A nanobody against Calicophoron daubneyi adenine phosphoribosyltransferase

A leucine near the end of a helix stands out in this site on Calicophoron daubneyi adenine phosphoribosyltransferase, offering both a hydrophobic side chain and a backbone open to hydrogen bonding. All structures and binding outcomes here are computed, not measured.

Target sequence: MSTDQCTSETSGSTGVQNGENNDQIAQINAAVGIVPDFPKPGIQFRDIFGIFKDPLVTQNLIDELMLLISKNVLSTNSKIDAVLGLDARGFLLGPVLALNLKCAFVPIRKVGKLPGNCFSTSYDLEYGSATVEIQADGLRQGDQVIIFDDVLATGGTVRAATDLVRKCGANPMAAIFIIELNELEGRKKIESADVSVHSLIKY

Starting nanobody: QVQLQESGGGLVQPGGSLRLSCAASGSSIDDVFIGWYRQAPGKQREPVAISNGAGNPYYAEPVKGRFTISRDNAQNKVYLQMNSLKPEDTAVYYCWLNNQPRNINSWGQGTQVTVSS

The two are predicted to dock like this:
Amino acid sequence: MSTDQCTSETSGSTGVQNGENNDQIAQINAAVGIVPDFPKPGIQFRDIFGIFKDPLVTQNLIDELMLLISKNVLSTNSKIDAVLGLDARGFLLGPVLALNLKCAFVPIRKVGKLPGNCFSTSYDLEYGSATVEIQADGLRQGDQVIIFDDVLATGGTVRAATDLVRKCGANPMAAIFIIELNELEGRKKIESADVSVHSLIKY
Amino acid sequence: QVQLQESGGGLVQPGGSLRLSCAASGSSIDDVFIGWYRQAPGKQREPVAISNGAGNPYYAEPVKGRFTISRDNAQNKVYLQMNSLKPEDTAVYYCWLNNQPRNINSWGQGTQVTVSS
Repeated sequence: MSTDQCTSETSGSTGVQNGENNDQIAQINAAVGIVPDFPKPGIQFRDIFGIFKDPLVTQNLIDELMLLISKNVLSTNSKIDAVLGLDARGFLLGPVLALNLKCAFVPIRKVGKLPGNCFSTSYDLEYGSATVEIQADGLRQGDQVIIFDDVLATGGTVRAATDLVRKCGANPMAAIFIIELNELEGRKKIESADVSVHSLIKY
Repeated sequence: QVQLQESGGGLVQPGGSLRLSCAASGSSIDDVFIGWYRQAPGKQREPVAISNGAGNPYYAEPVKGRFTISRDNAQNKVYLQMNSLKPEDTAVYYCWLNNQPRNINSWGQGTQVTVSS
């Protein structure tokens, strides 16, 4: 699942955030590292691990994500039966969000990493393909779910996750991200599947 | 049917204080999301303060340190203490209850808060 940030160069490095009335977003953003040429030359990797070094910044991030989910999902007369976290960085806060939302956490992983019977779906990469899976008993027919990951880049993995949720008979209502890389247009790919996209920080 | 009735709004000068109250009926507020949204003229309704009953409340950044949400589960009420009020706090304030994961999502009718010199 880590390939979304491996695509070619993102630009727009100066028009980062519109956090004019939110010092917590600014503090979170300041804790995000930028690692040039990782994993390949020309990539500006957004490293969220710096956030977790400071428990106050971590708590502020959780608070901001809960407000985002409340505004955009709960307030619209929706229930949330599960938070789906994408392998691997969606697992870092996905269970925390599920706990605060009083719902299940369900992981989505690369093929071969989950025990038991699984549903799977494949999606195209720039070169080759990838397969993700979910445990067959992870969701129930009619479940209303949100999908969480740390960074929205091209949106391929998240779009595959929406297809996989529907394969389970559940409904993906929204996708939630800490960071969105606008230049990679992943939002369009996800919204074309009738899933709303919400992110705290846009680059 | 869950019903929410707000009270305590009004006109106040900058730097002043108000206390909003919301009485819930038709559902216990134990273990539910309950709190306050506001809608300023020409803007979308936005969250102000939300209590989930289990941990620290969630506050929107513009009100953090100035507003305090509290519950009285025995009286089935939630309060918003608003201190150091500013003109940009002028809005209709709505009580909101969501009984996640049970599909209940309820709004009060709103109470006007106007902060004007």

Numbering is sequential along each chain and follows no antibody scheme. The leucine is target L74. In the starting binder, W96 rests on it while N98 and N105 hydrogen-bond to its backbone. Binder F33 covers target L101, and binder Y58 lies along target D63, M66 and L67. Each round mutates the reference, meaning the best binder so far, and is compared with it.

Round 1. Q100Y with N103I is predicted to diminish binding sharply. In the reference, binder Q100 hydrogen-bonds to the backbone of target I80 and L101, and binder N103 leans on target K79. The variant cannot be placed reliably. Tyrosine may be unable to replace the amide's backbone bonds, though the mutations are not tested separately.

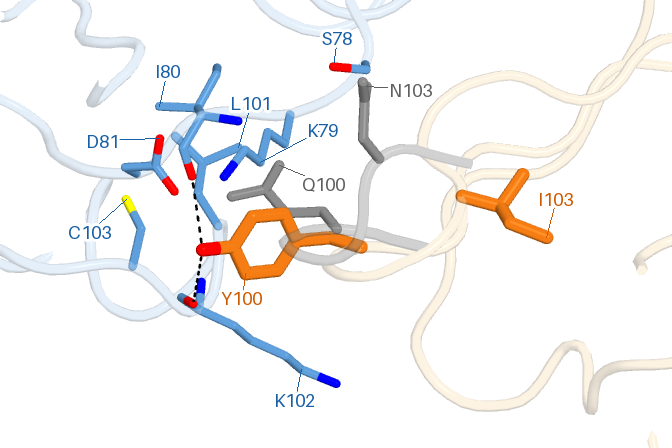
Q100Y and N103I near target K79, I80 and L101, with old side chains gray, new ones orange and target residues blue. Each close-up shows one of several predicted models, with close polar atoms joined by dashes; the text follows the consensus of the predictions, so the two can differ.

Round 2. With G53P and Y58F, the nanobody is far more likely to bind, by the model. Proline packs against target K102, where glycine has no lasting contact. Phenylalanine stays on target D63 and M66, leaves L67, and trades a hydrogen bond to N100 for packing. Elsewhere, binder D31 gains a salt bridge to target K102, binder F33 reaches target L74, and binder Q44 bonds to target K71, while binder N52 loses its bond to target K102. Proline may stiffen CDR2 helpfully, but credit belongs to the pair. Both enter the reference.

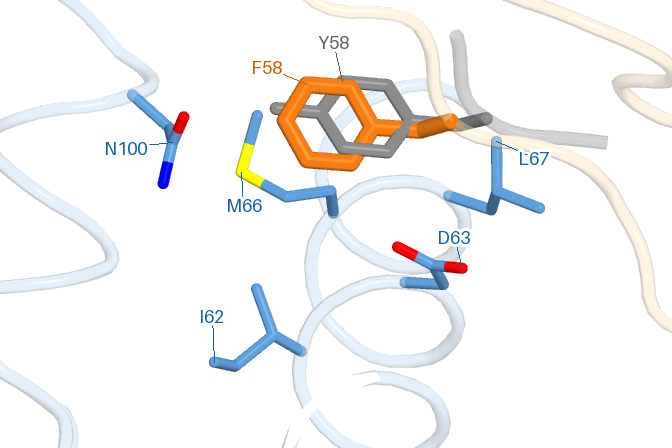
Y58F beside target D63, M66, L67 and N100.

Round 3. D31V, N52Y and I104R make binding much less likely, by the model. Valine cannot keep the salt bridge to target K102, and tyrosine may be too bulky where binder N52 bonds to the backbone and side chain of target N100. Binder I104 only grazes target S78. With no dependable structure for the variant, the cause stays open.

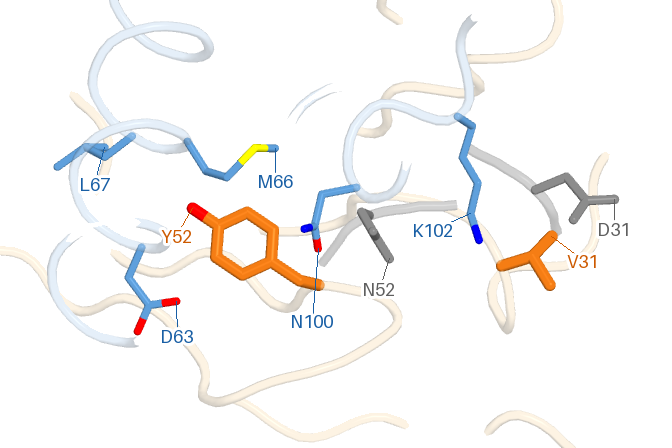
N52Y and D31V near target M66, N100 and K102.

Round 4. Pairing D31Y with Q100K is predicted to diminish binding greatly, and no clear pose emerges. The replaced residues supply the salt bridge to target K102 and a bond to the backbone of target I80. The new lysine may also be repelled by target K79.

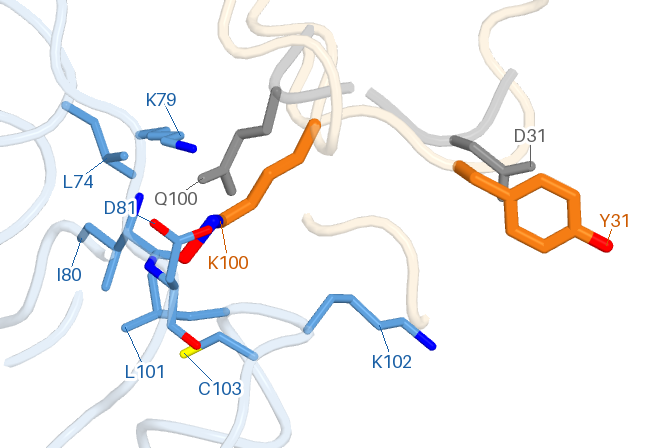
Q100K and D31Y near target K79, I80 and K102.

Round 5. P53M, N56T and F58H leave the design less likely to bind, by the model. Methionine still meets target K102, and threonine, like the asparagine before it, only brushes target N100. Histidine keeps packing against target D63 and M66 and adds hydrogen bonds to D63 and N100. These contacts do not explain the decline.

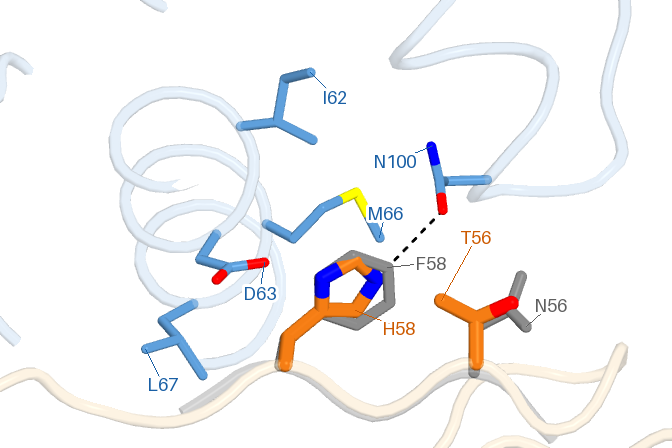
F58H and N56T with target D63, M66 and N100.

Round 6. The combination of F33L, I50A and N103H is predicted to diminish binding severely. In the reference, binder F33 covers target M66, L74 and L101, binder I50 sits on target L67, and binder N103 hardly reaches target S78. The variant finds no settled position, perhaps because smaller side chains underfill this hydrophobic patch.

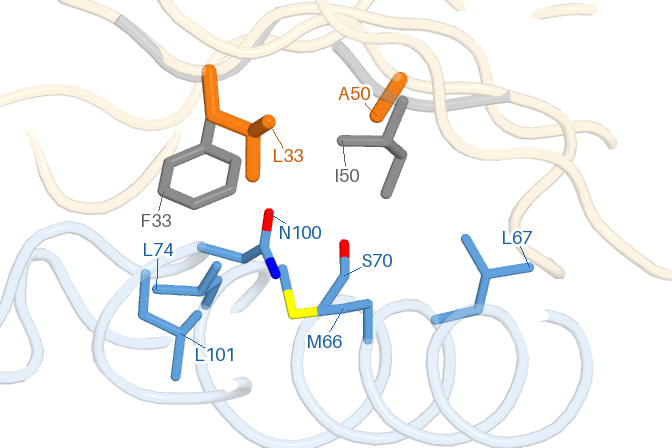
F33L and I50A laid onto the reference pose, near target M66, L67, L74 and L101.

Round 7. Together, A54Y, P57T and N103K are predicted to boost binding. Tyrosine reaches target L99 and K102, which alanine does not. Binder K103 bonds through its backbone to target S78 and lies against K79, while position 57 makes no steady contact either way. Binder N56 also gains a hydrogen bond to target N100. The wider footprint plausibly explains the gain, and all three mutations join the reference.

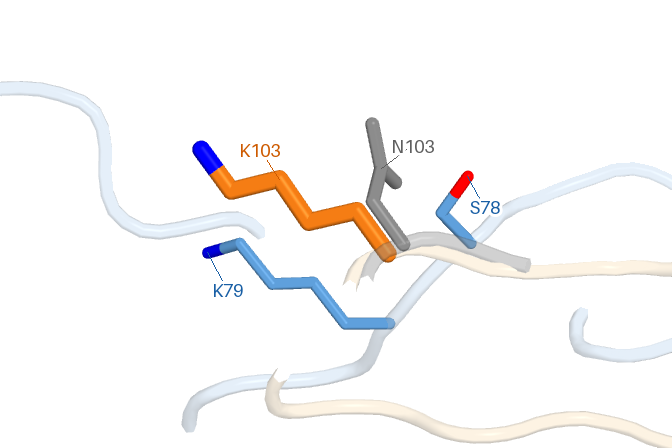
N103K beside target S78 and K79.

Round 8. D31Q with N56R leaves predicted binding about the same. Binder D31 now only skims target K102, as does glutamine. Arginine gives up the bond to target N100, possibly offset by new contacts from binder N105 to target N77 and binder W107 to target S75. Neither mutation is kept.

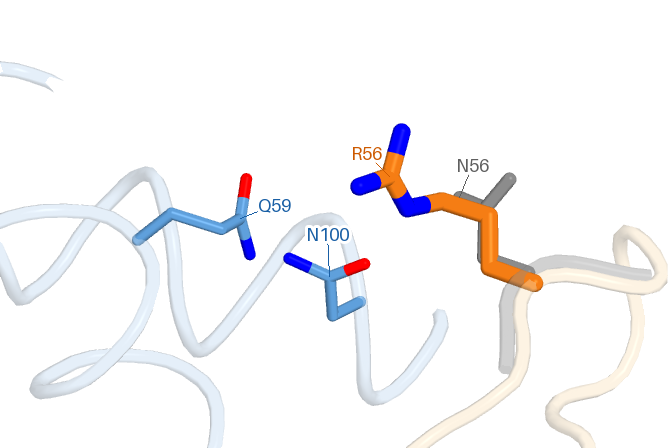
N56R near target Q59 and N100.

Round 9. Y54F plus N98D is far less likely to bind, by the model, and yields no trustworthy pose. Phenylalanine retains the ring that meets target L99 and K102 in the reference. Binder N98 bonds to the backbone of target L74 and N77, and aspartate, lacking the amide's hydrogen donor, may be a poor partner there.

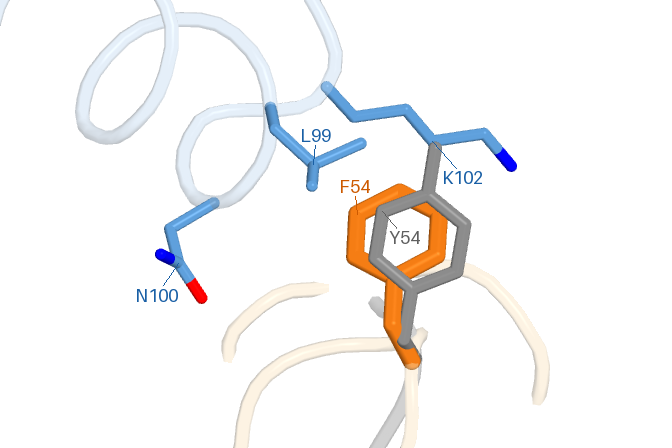
Y54F laid onto the reference pose, near target L99 and K102.

Round 10. F33L, N56G and N98D are predicted to diminish binding steeply. They remove the ring over target L74 and L101, the side chain bonded to target N100, and the amide facing the target's helix end. Any of these losses could explain why the variant cannot be positioned with confidence.

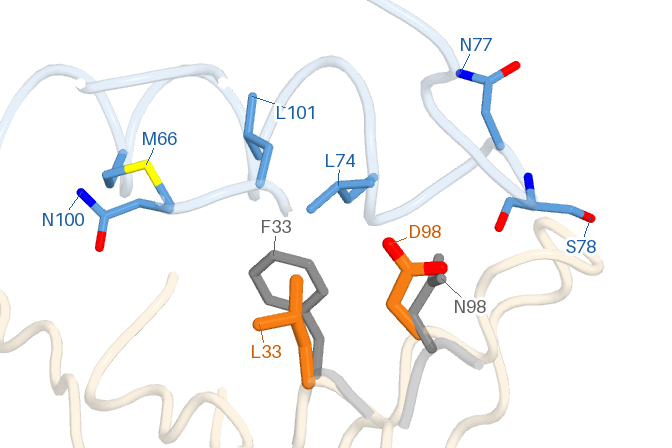
F33L and N98D laid onto the reference pose, near target L74, N77 and L101.

Round 11. With N52T and Y59K, binding is less likely, by the model. Threonine loses asparagine's hydrogen bonds to target N100 and merely brushes it and M66. Binder position 59 scarcely meets target L67 before or after, so the lost bonds seem the likelier cause.

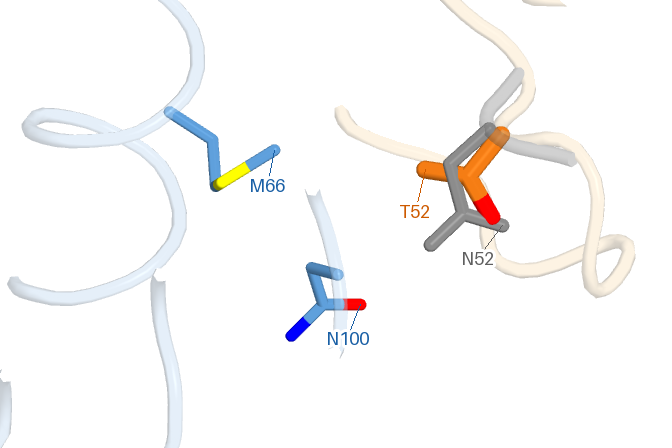
N52T beside target M66 and N100.

Round 12. F33N and Y59F are predicted to diminish binding by a wide margin, leaving no reliable pose. Binder Y59 only grazes target L67, whereas binder F33 packs against target L74 and L101. A small polar amide probably suits those leucines poorly.

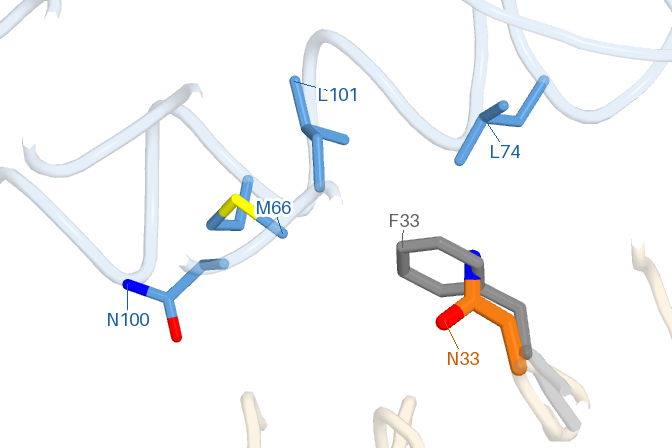
F33N laid onto the reference pose, near target M66, L74 and L101.

Round 13. Y54F with Y59F is about as likely to bind as the reference, by the model. Packing against target L99 and K102 persists, as does the faint touch on L67, so both hydroxyls appear dispensable. This points to N98D in round 9 and F33N in round 12 as the damaging mutations. The reference stands.

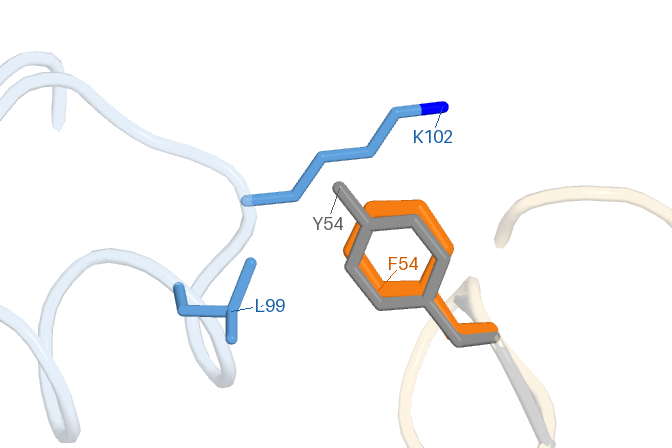
Y54F beside target L99 and K102.

Round 14. P53F, Y54I and N98Q are predicted to diminish binding heavily. Phenylalanine still meets target K102, but isoleucine loses tyrosine's contacts. Glutamine keeps the bonds to the backbone of target L74 and N77 and adds S78, yet binder Q100 loses target K79, I80 and L101. The longer amide may displace CDR3, although the CDR2 changes could also be responsible.

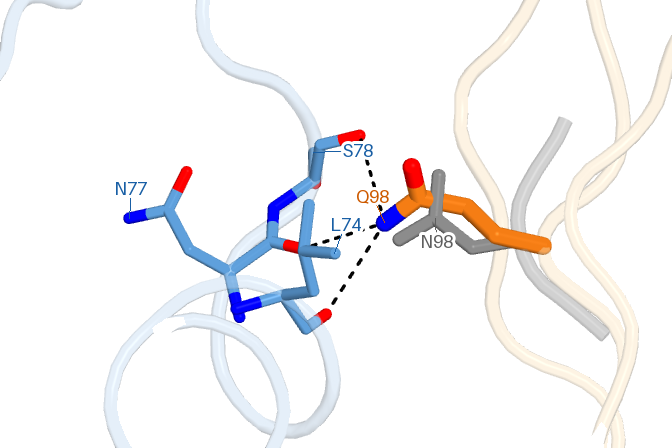
N98Q with target L74, N77 and S78.

Round 15. A design carrying F33V, F58L and I104F is much less likely to bind, by the model, and its placement is uncertain. Smaller aliphatic groups replace the rings over target L74 and L101 and over target D63, M66 and N100, possibly leaving gaps. Binder position 104, previously just touching target S78, grows bulkier.

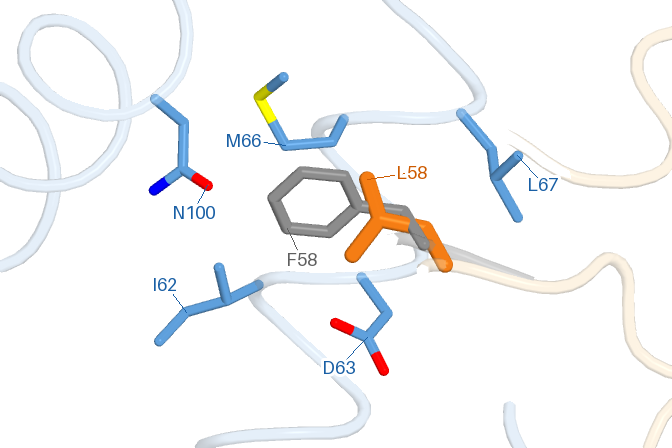
F58L near target D63, M66 and N100.

Round 16. Introducing F33D, Y54E and N105G is predicted to diminish binding drastically, with no convincing pose. Carboxylates replace the rings facing target L74, L101 and L99, where burying charge is probably costly. Glycine also removes an amide from a position bonded to the backbone of target L74 and S75.

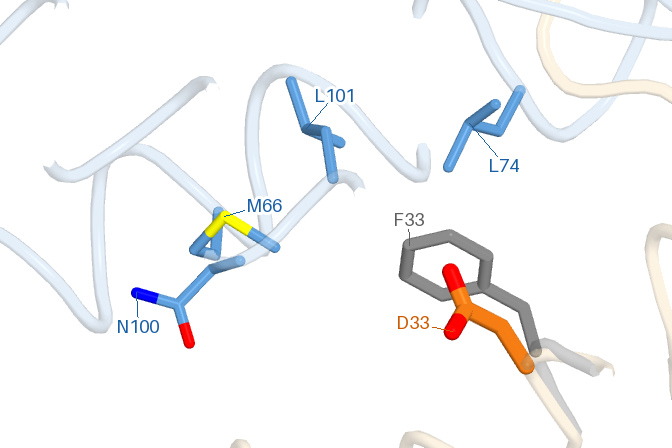
F33D laid onto the reference pose, near target M66, L74 and L101.

Round 17. I34V, Y54L and K103R make little difference to predicted binding. Binder position 34 stays off the interface, and leucine keeps target L99 while losing K102. Arginine gives up lysine's contacts and puts positive charge near target K79, so those contacts seem inessential. The mutations are not carried forward.

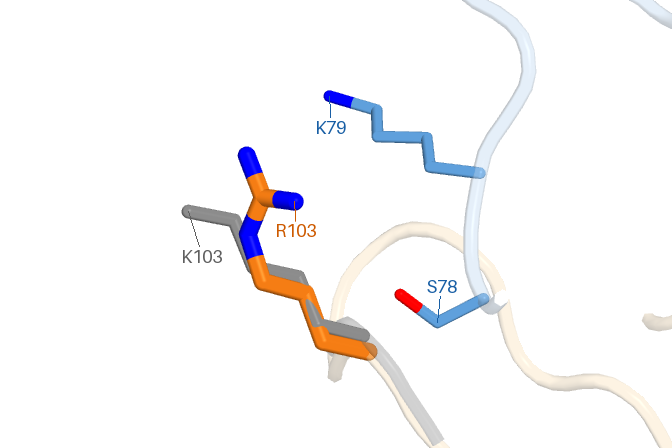
K103R beside target S78 and K79.

Round 18. After D31E, Y54V and Q100F, the nanobody is far less likely to bind, by the model. Glutamate forms a salt bridge with target K102, but valine makes no steady contact. Phenylalanine stays on target K79 without glutamine's bonds to the backbone of I80 and L101. Binder I50 and K103 also lose their packing. These losses apparently outweigh the new ion pair.

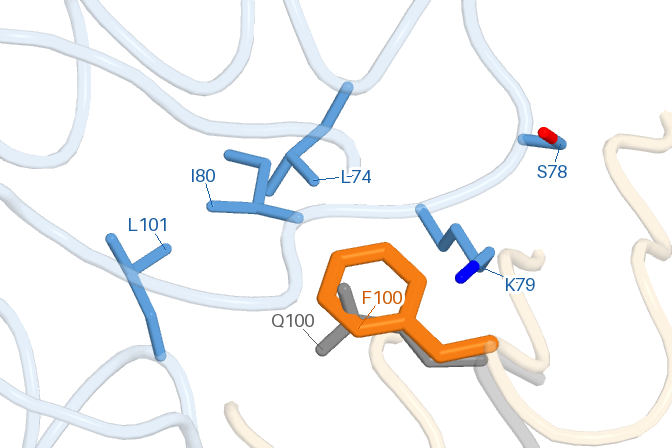
Q100F near target K79, I80 and L101.

The best design overall comes from round 7 and carries G53P, A54Y, P57T, Y58F and N103K. By the model, it is far more likely to bind than the start, and its interface is predicted with confidence.

Final nanobody: QVQLQESGGGLVQPGGSLRLSCAASGSSIDDVFIGWYRQAPGKQREPVAISNPYGNTFYAEPVKGRFTISRDNAQNKVYLQMNSLKPEDTAVYYCWLNNQPRKINSWGQGTQVTVSS

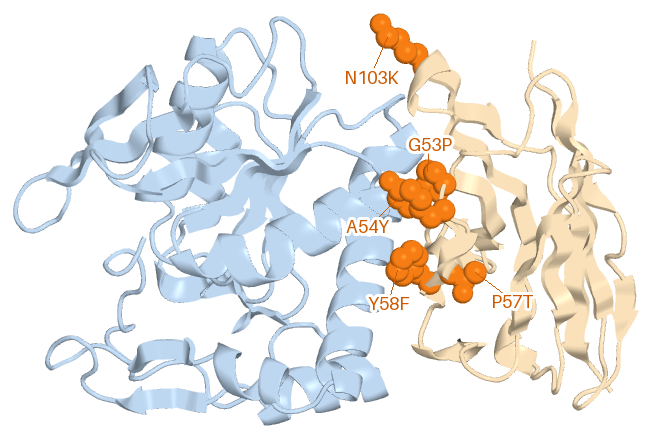
The final complex, with the target pale blue, the binder pale orange and side chains that differ from the start as orange spheres.

The predictions favor a hydrophobic center bordered by amides. Binder F33 and W96 cover target L74, with F33 also on target L101. Binder P47 and I50 cover target L67, and binder F58 lies over target D63 and M66. Around them, binder N98, Q100 and N105 bond to the target backbone at L74, S75, N77, I80 and L101, while binder N52 holds target N100. At the edge, the favored binder has proline at 53 and a residue at 54 that reaches target L99, whether tyrosine, phenylalanine or leucine. Binder positions 31, 56 and 103 allow some variation.

Although the mutations all come in combinations, the predictions argue against smaller or polar residues at binder position 33, against valine or isoleucine at 54, and against replacing the amides at 52, 98 and 100. An added salt bridge or hydrogen bond is not expected to help if it costs existing packing and bonds to the target backbone.